Substitutions in a minibinder against SarZ

The target is the HTH-type transcriptional regulator SarZ from Eubacteriales.

Target sequence: MEVNEFSMKLNNLLIDTYDVLQQVEEWKVKKNTHLNLTISELHLLEVIGKYGDEGASISDIANDLSFTLPTITVAINKLVKKGYVTKRKSEEDKRMVYVTLTKMGKKVDNVHRYIHLKITREIAKDLEPDEQDALLRGLMKINSFFRQYLNN

Starting binder sequence: DKKFEKIIKKVRKLLNKLKNTKDPDEAHELRFDIFDLAMQAEDKSPDSHKKKLAKFADVLIELFFVSDEKTAKKIIDKLFDILDEIIEEVKKQ

Structure prediction before any mutation:
Amino acid sequence: MEVNEFSMKLNNLLIDTYDVLQQVEEWKVKKNTHLNLTISELHLLEVIGKYGDEGASISDIANDLSFTLPTITVAINKLVKKGYVTKRKSEEDKRMVYVTLTKMGKKVDNVHRYIHLKITREIAKDLEPDEQDALLRGLMKINSFFRQYLNN
Amino acid sequence: DKKFEKIIKKVRKLLNKLKNTKDPDEAHELRFDIFDLAMQAEDKSPDSHKKKLAKFADVLIELFFVSDEKTAKKIIDKLFDILDEIIEEVKKQ
């Protein structure tokens, strides 16, 4: 397979950036061991938090993360037991279960989201406006390409 | 109004508790509690204080990544400096 210089550089950067982001996430978990949260559980809190006080169905969460319903259900039950998440039944359909963050879950999620925004603000300081625009356009195209593999 | 001032006083109280605690688990929980109150204070703050409260939050986040006690003390002292500036400005108003 022949690869041009741009494609090789992009491939290396994607791999390296993914690896570094994984290490940053691992480091955050290590610094906050008293929370008794894994990296996967912290990410799950972030996903639940995006749905706000209305909450997310377990089906919505499973689809967002591309996991099976049993896998997400087990993870949700662990977070409920740990005091970060609460469940409620839908009034419309008693078989539907919705998930929201507890007060402590919101505190953790807010700090986590603020850390990400602080990092992106620092990255933006080193970029000119046209570079920022080009980066966003490029990342949107990359995101759209990969989402096609996830069966839309 | 009175809610903003009450929140700021509570932030200072918790920050002092963080400075003096020897319990690592308590110190960890206090960082989250202080951050939550700082965000509430920013939300209820007059515009004149919002920039300093944003700086307070940015400095506080650094505390979540530090592992050595000496650096943690420097960050906590900086947090007190920012907070005390806000308190003095409130007294003049």

All structures and outcomes here are computed predictions, not measurements, and real binding may differ.

Assuming the binder acquires phenylalanine 32 to leucine, aspartate 36 to asparagine, alanine 54 to threonine and alanine 57 to methionine, the complex is predicted to be more stable. The pose shifts, and Leu32 settles against the target's Lys107 and Val108. Unlike aspartate, the new asparagine side chain can donate hydrogen bonds, and it links to the target's Lys107 backbone and Asn110. That may help, though no substitution is isolated. All four enter the current lead.

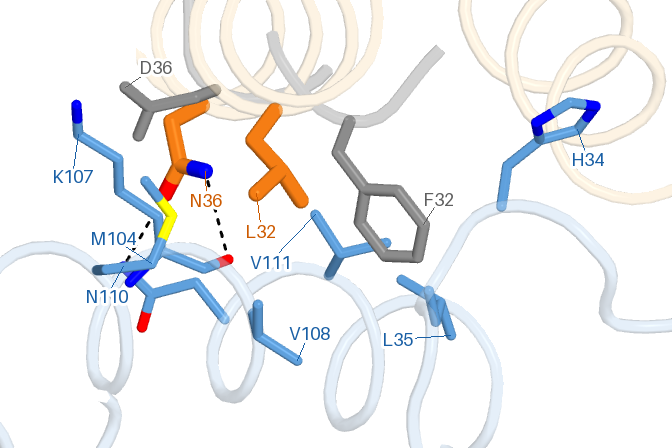
Phenylalanine 32 to leucine and aspartate 36 to asparagine near target Lys107, Val108 and Asn110, with old side chains gray, new ones orange and target residues blue. Dashes in these pictures mark polar contacts in a single prediction; the text goes by what most predictions agree on, which may be fewer bonds.

The variant with leucine 32 to threonine and serine 67 to aspartate, modelled with the target, is seemingly a far weaker binder. It sits differently, with Thr32 only grazing target Asn110 and the binder's loop residue Asp67 finding no steady partner. Small, polar threonine probably cannot replace leucine's packing.

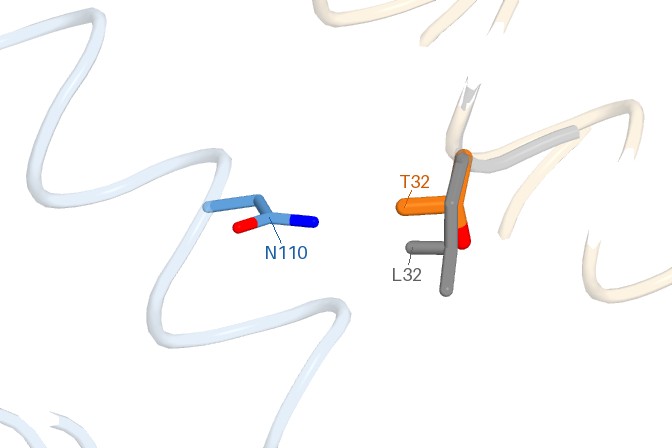
Leucine 32 to threonine near target Asn110, with the old binder laid onto the new pose.

Combining leucine 32 to glutamine, aspartate 33 to tyrosine, isoleucine 61 to methionine and phenylalanine 64 to tyrosine likely makes the binder far looser than the current lead. No reliable pose emerges. Plausible costs are losing Asp33's salt bridge to target Lys107 and adding polar groups at two hydrophobic contacts.

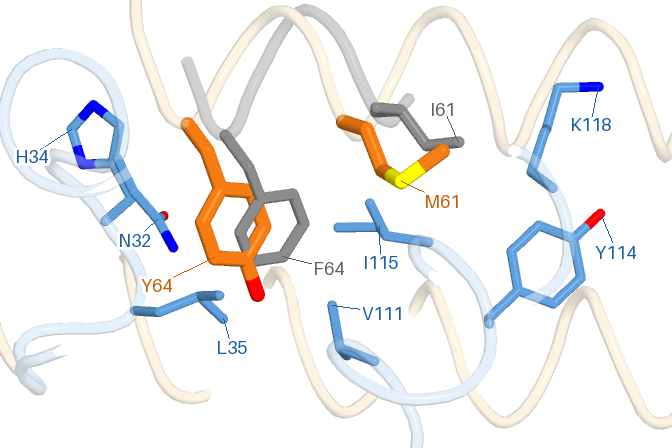
Phenylalanine 64 to tyrosine and isoleucine 61 to methionine, laid onto the earlier pose, near target Val111, Tyr114 and Ile115.

After phenylalanine 35 to methionine and methionine 39 to leucine, the binder is expected to hold on about as tightly as the current lead. Met35 still covers target Val111 and Tyr114, and Leu39 still meets target Asn110 and Tyr114, suggesting that other sizeable hydrophobic side chains can serve. Neither is kept.

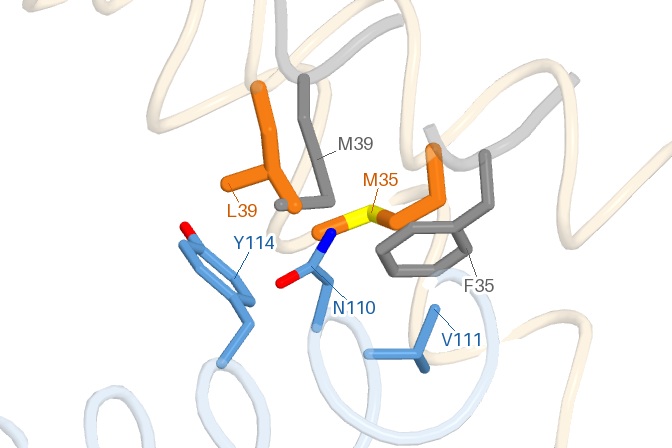
Phenylalanine 35 to methionine and methionine 39 to leucine beside target Asn110, Val111 and Tyr114.

The variant with phenylalanine 35 to asparagine and aspartate 58 to asparagine is predicted to bind far worse. It cannot be placed with confidence. The pair removes both the ring lying on target Val111 and Tyr114 and the charge paired with target Lys118, and either loss could matter.

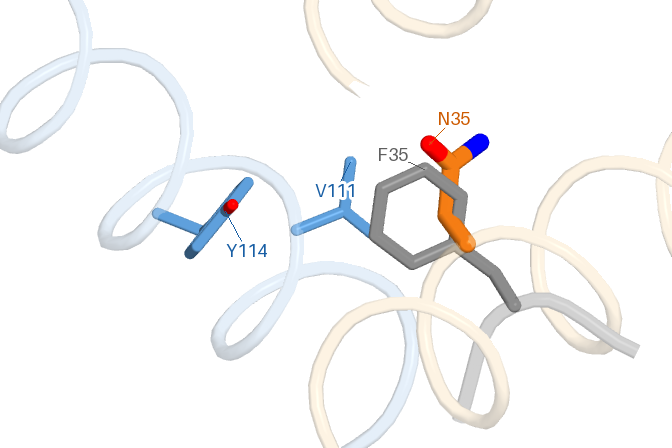
Phenylalanine 35 to asparagine with target Val111 and Tyr114.

If the binder takes histidine 28 to leucine, arginine 31 to histidine, phenylalanine 64 to histidine and serine 67 to leucine, the complex is expected to be much less stable. In the current lead, His28, Arg31 and Phe64 all touch target His34, so one patch is disturbed three ways. Without a dependable pose, the cause stays uncertain.

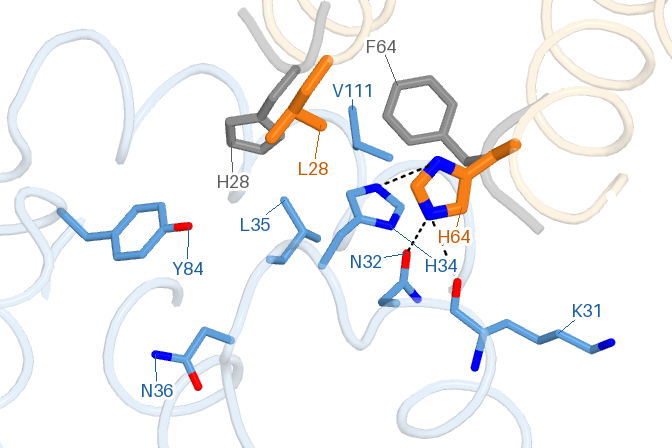
Phenylalanine 64 to histidine and histidine 28 to leucine around target His34, Leu35 and Val111.

Modelled in the complex, the variant with arginine 31 to phenylalanine and valine 66 to alanine seems no different as a binder. Arg31's packing on target His34 and Val66's backbone hydrogen bonds to target Thr33 and His34 give way to glancing contacts. New packing elsewhere, including binder Phe64 on target Ile115, may compensate. The current lead stays.

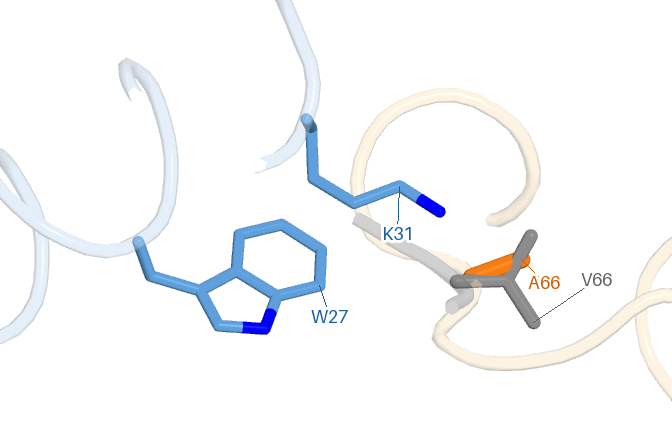
Valine 66 to alanine near target Trp27 and Lys31, with the old binder laid onto the new pose.

Together, glutamate 29 to glutamine, arginine 31 to leucine, phenylalanine 35 to histidine and glutamate 42 to lysine likely give a much looser binder. This trial yields no trustworthy pose. The binder's Phe35 and Glu42 both normally touch target Tyr114, so a more polar ring and a reversed charge there are reasonable suspects.

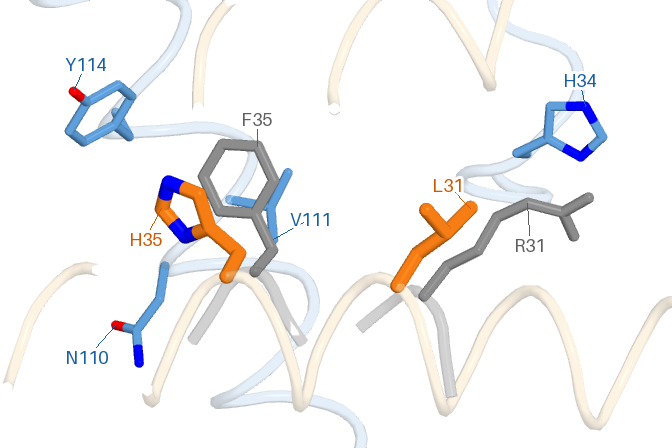
Phenylalanine 35 to histidine and arginine 31 to leucine, laid onto the earlier pose, near target His34, Val111 and Tyr114.

After aspartate 25 to lysine and isoleucine 61 to valine, the binder is predicted to hold on more tightly than the current lead. Lys25, like the aspartate, makes no steady contact. Val61 keeps target Tyr114 and Ile115 but leaves Lys118, while binder Asp58 now packs against that lysine and hydrogen bonds to the tyrosine. The smaller side chain may let the binder's third helix seat better. Both substitutions carry forward.

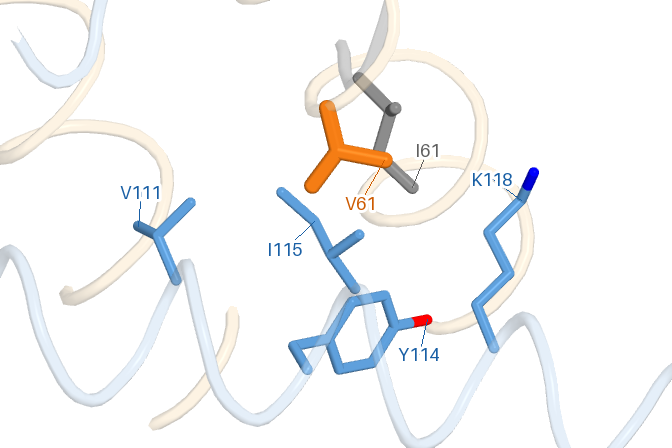
Isoleucine 61 to valine beside target Tyr114, Ile115 and Lys118.

The variant with leucine 32 to valine and phenylalanine 64 to tyrosine is computed to bind worse. Val32 retains leucine's partners, and Tyr64 adds a hydrogen bond to target His112. However, binder Asp58 loses its hydrogen bond to target Tyr114 and salt bridge to target Arg121, which may outweigh the gain.

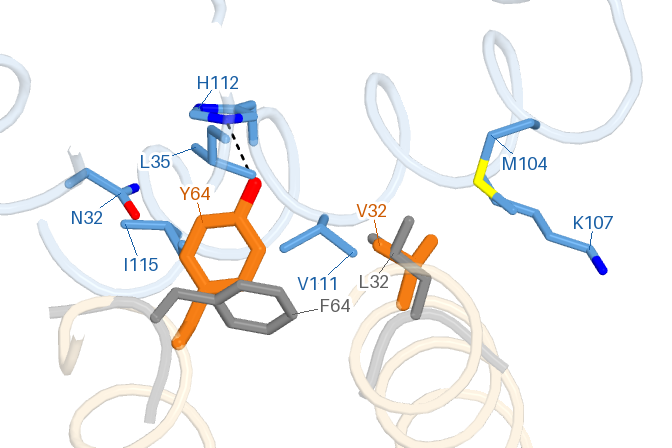
Phenylalanine 64 to tyrosine and leucine 32 to valine among target Met104, Lys107, Val111 and His112.

Assuming the binder acquires aspartate 58 to serine and phenylalanine 65 to isoleucine, the predicted complex is far less stable. Where Asp58 engages target Tyr114, Lys118 and Arg121, the short, uncharged serine only brushes Lys118. Ile65 keeps target Trp27 but loses Ile115. This trial alone cannot separate the two effects.

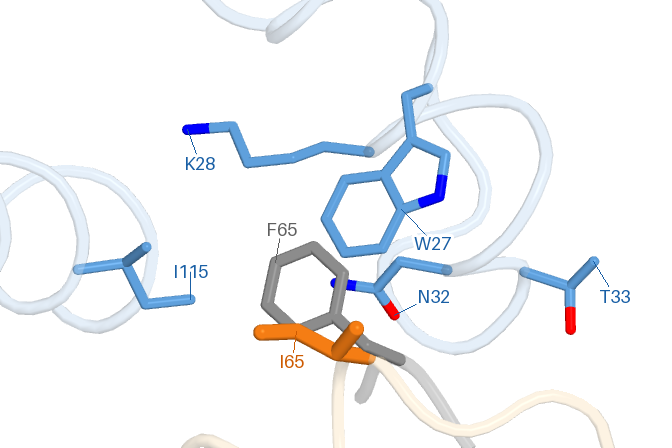
Phenylalanine 65 to isoleucine near target Trp27 and Ile115.

The modelled variant with threonine 54 to glutamate and methionine 57 to glutamine is seemingly a weaker binder. Glu54 keeps the backbone hydrogen bond to target Tyr114 and adds a salt bridge to target Arg121, while Gln57 still lies against the tyrosine. The contacts do not explain the result, though glutamine may suit that ring less than methionine does.

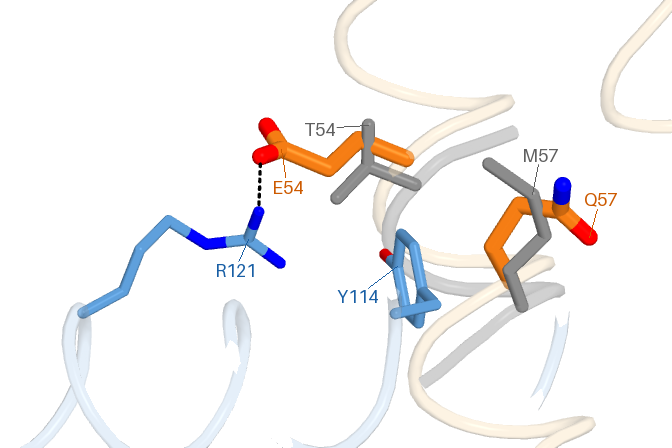
Threonine 54 to glutamate and methionine 57 to glutamine with target Tyr114 and Arg121.

Changing glutamate 29 to arginine and phenylalanine 65 to glycine likely leaves the binder neither tighter nor looser. Position 29 touches target Met104 with either charge, and Gly65 gives up the packing on target Trp27 and Ile115. The binder's Phe65 thus looks dispensable, which points to Asp58 as the costlier loss when those two change together. Neither substitution is kept.

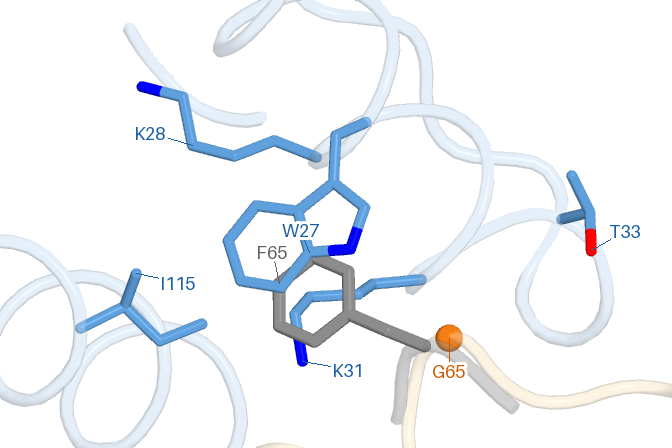
Phenylalanine 65 to glycine near target Trp27, Lys31 and Ile115.

After histidine 28 to valine, glutamate 29 to phenylalanine, phenylalanine 35 to valine and asparagine 36 to serine, the binder is expected to hold on far more loosely than the current lead. The pose shifts, Val35 no longer reaches target Tyr114, and Ser36 lacks asparagine's two hydrogen bonds. Added packing from the binder's Val28 and Phe29 apparently cannot make up the difference.

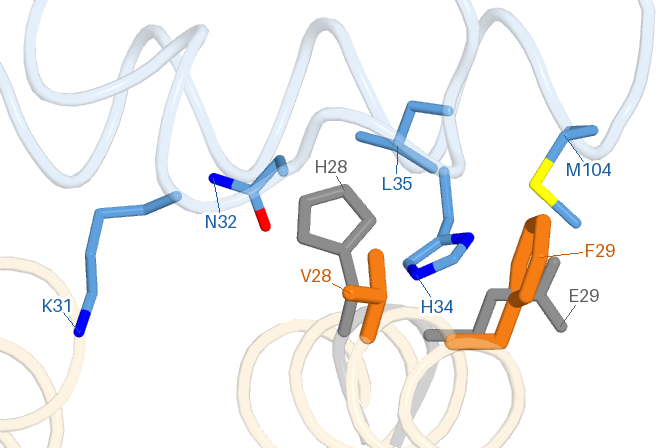
Histidine 28 to valine and glutamate 29 to phenylalanine near target His34, Leu35 and Met104, with the old binder laid onto the new pose.

The variant with histidine 28 to leucine and proline 46 to serine is predicted to bind better. Leu28 trades a hydrogen bond to the target's His34 backbone for packing on that residue and keeps target Leu35, while binder Leu32 gains target Val111. Loop position 46 has no steady contact either way, so leucine is the likelier contributor, and probably not the sole problem in its earlier trial. Both join the current lead.

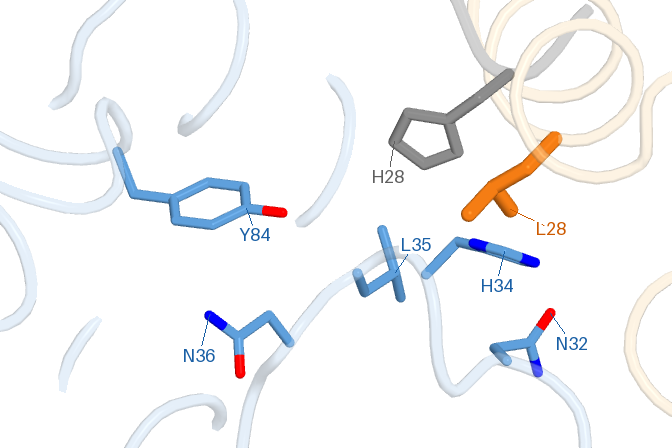
Histidine 28 to leucine beside target Asn32, His34 and Leu35.

With isoleucine 8 to leucine and glutamate 29 to aspartate, the complex is expected to be about as stable as before. Position 8 has no steady target contact before or after, and Asp29 merely skims target Met104. Neither is adopted.

The best design overall, predicted to bind far better than the start, therefore carries Lys25, Leu28, Leu32, Asn36, Ser46, Thr54, Met57 and Val61.

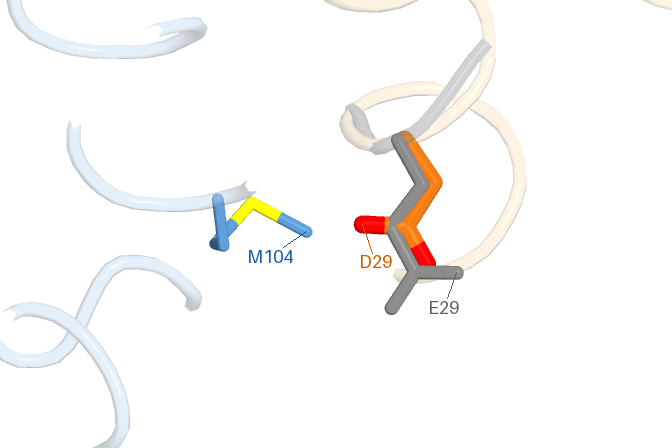
Glutamate 29 to aspartate near target Met104.

Final binder sequence: DKKFEKIIKKVRKLLNKLKNTKDPKEALELRLDIFNLAMQAEDKSSDSHKKKLTKFMDVLVELFFVSDEKTAKKIIDKLFDILDEIIEEVKKQ

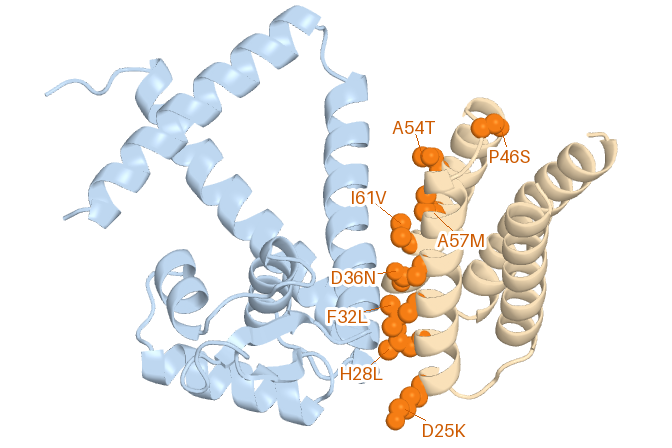
The whole final complex, with the target pale blue, the binder pale orange and side chains that differ from the start as orange spheres.

The predictions favor hydrophobic cover for the target helix bearing Val108, Val111, Tyr114 and Ile115. On the binder, that means leucine at 32, phenylalanine or methionine at 35, methionine at 57, valine at 61 and phenylalanine at 64, with leucine at 28 on the target's neighbouring His34 and Leu35. They also favor polar anchors at both ends: binder Asp33 and Asn36 around target Lys107 and Asn110, and binder Asp58 against target Tyr114, Lys118 and Arg121. Binder positions 29, 31, 65 and 66 appear more forgiving.

Since every trial changes several residues, the warnings are inferences. The predictions disfavor small or polar side chains at binder positions 32 and 35, more polar rings at 64 and removal of the charge at 58, and an extra hydrogen bond or salt bridge does not guarantee tighter predicted binding.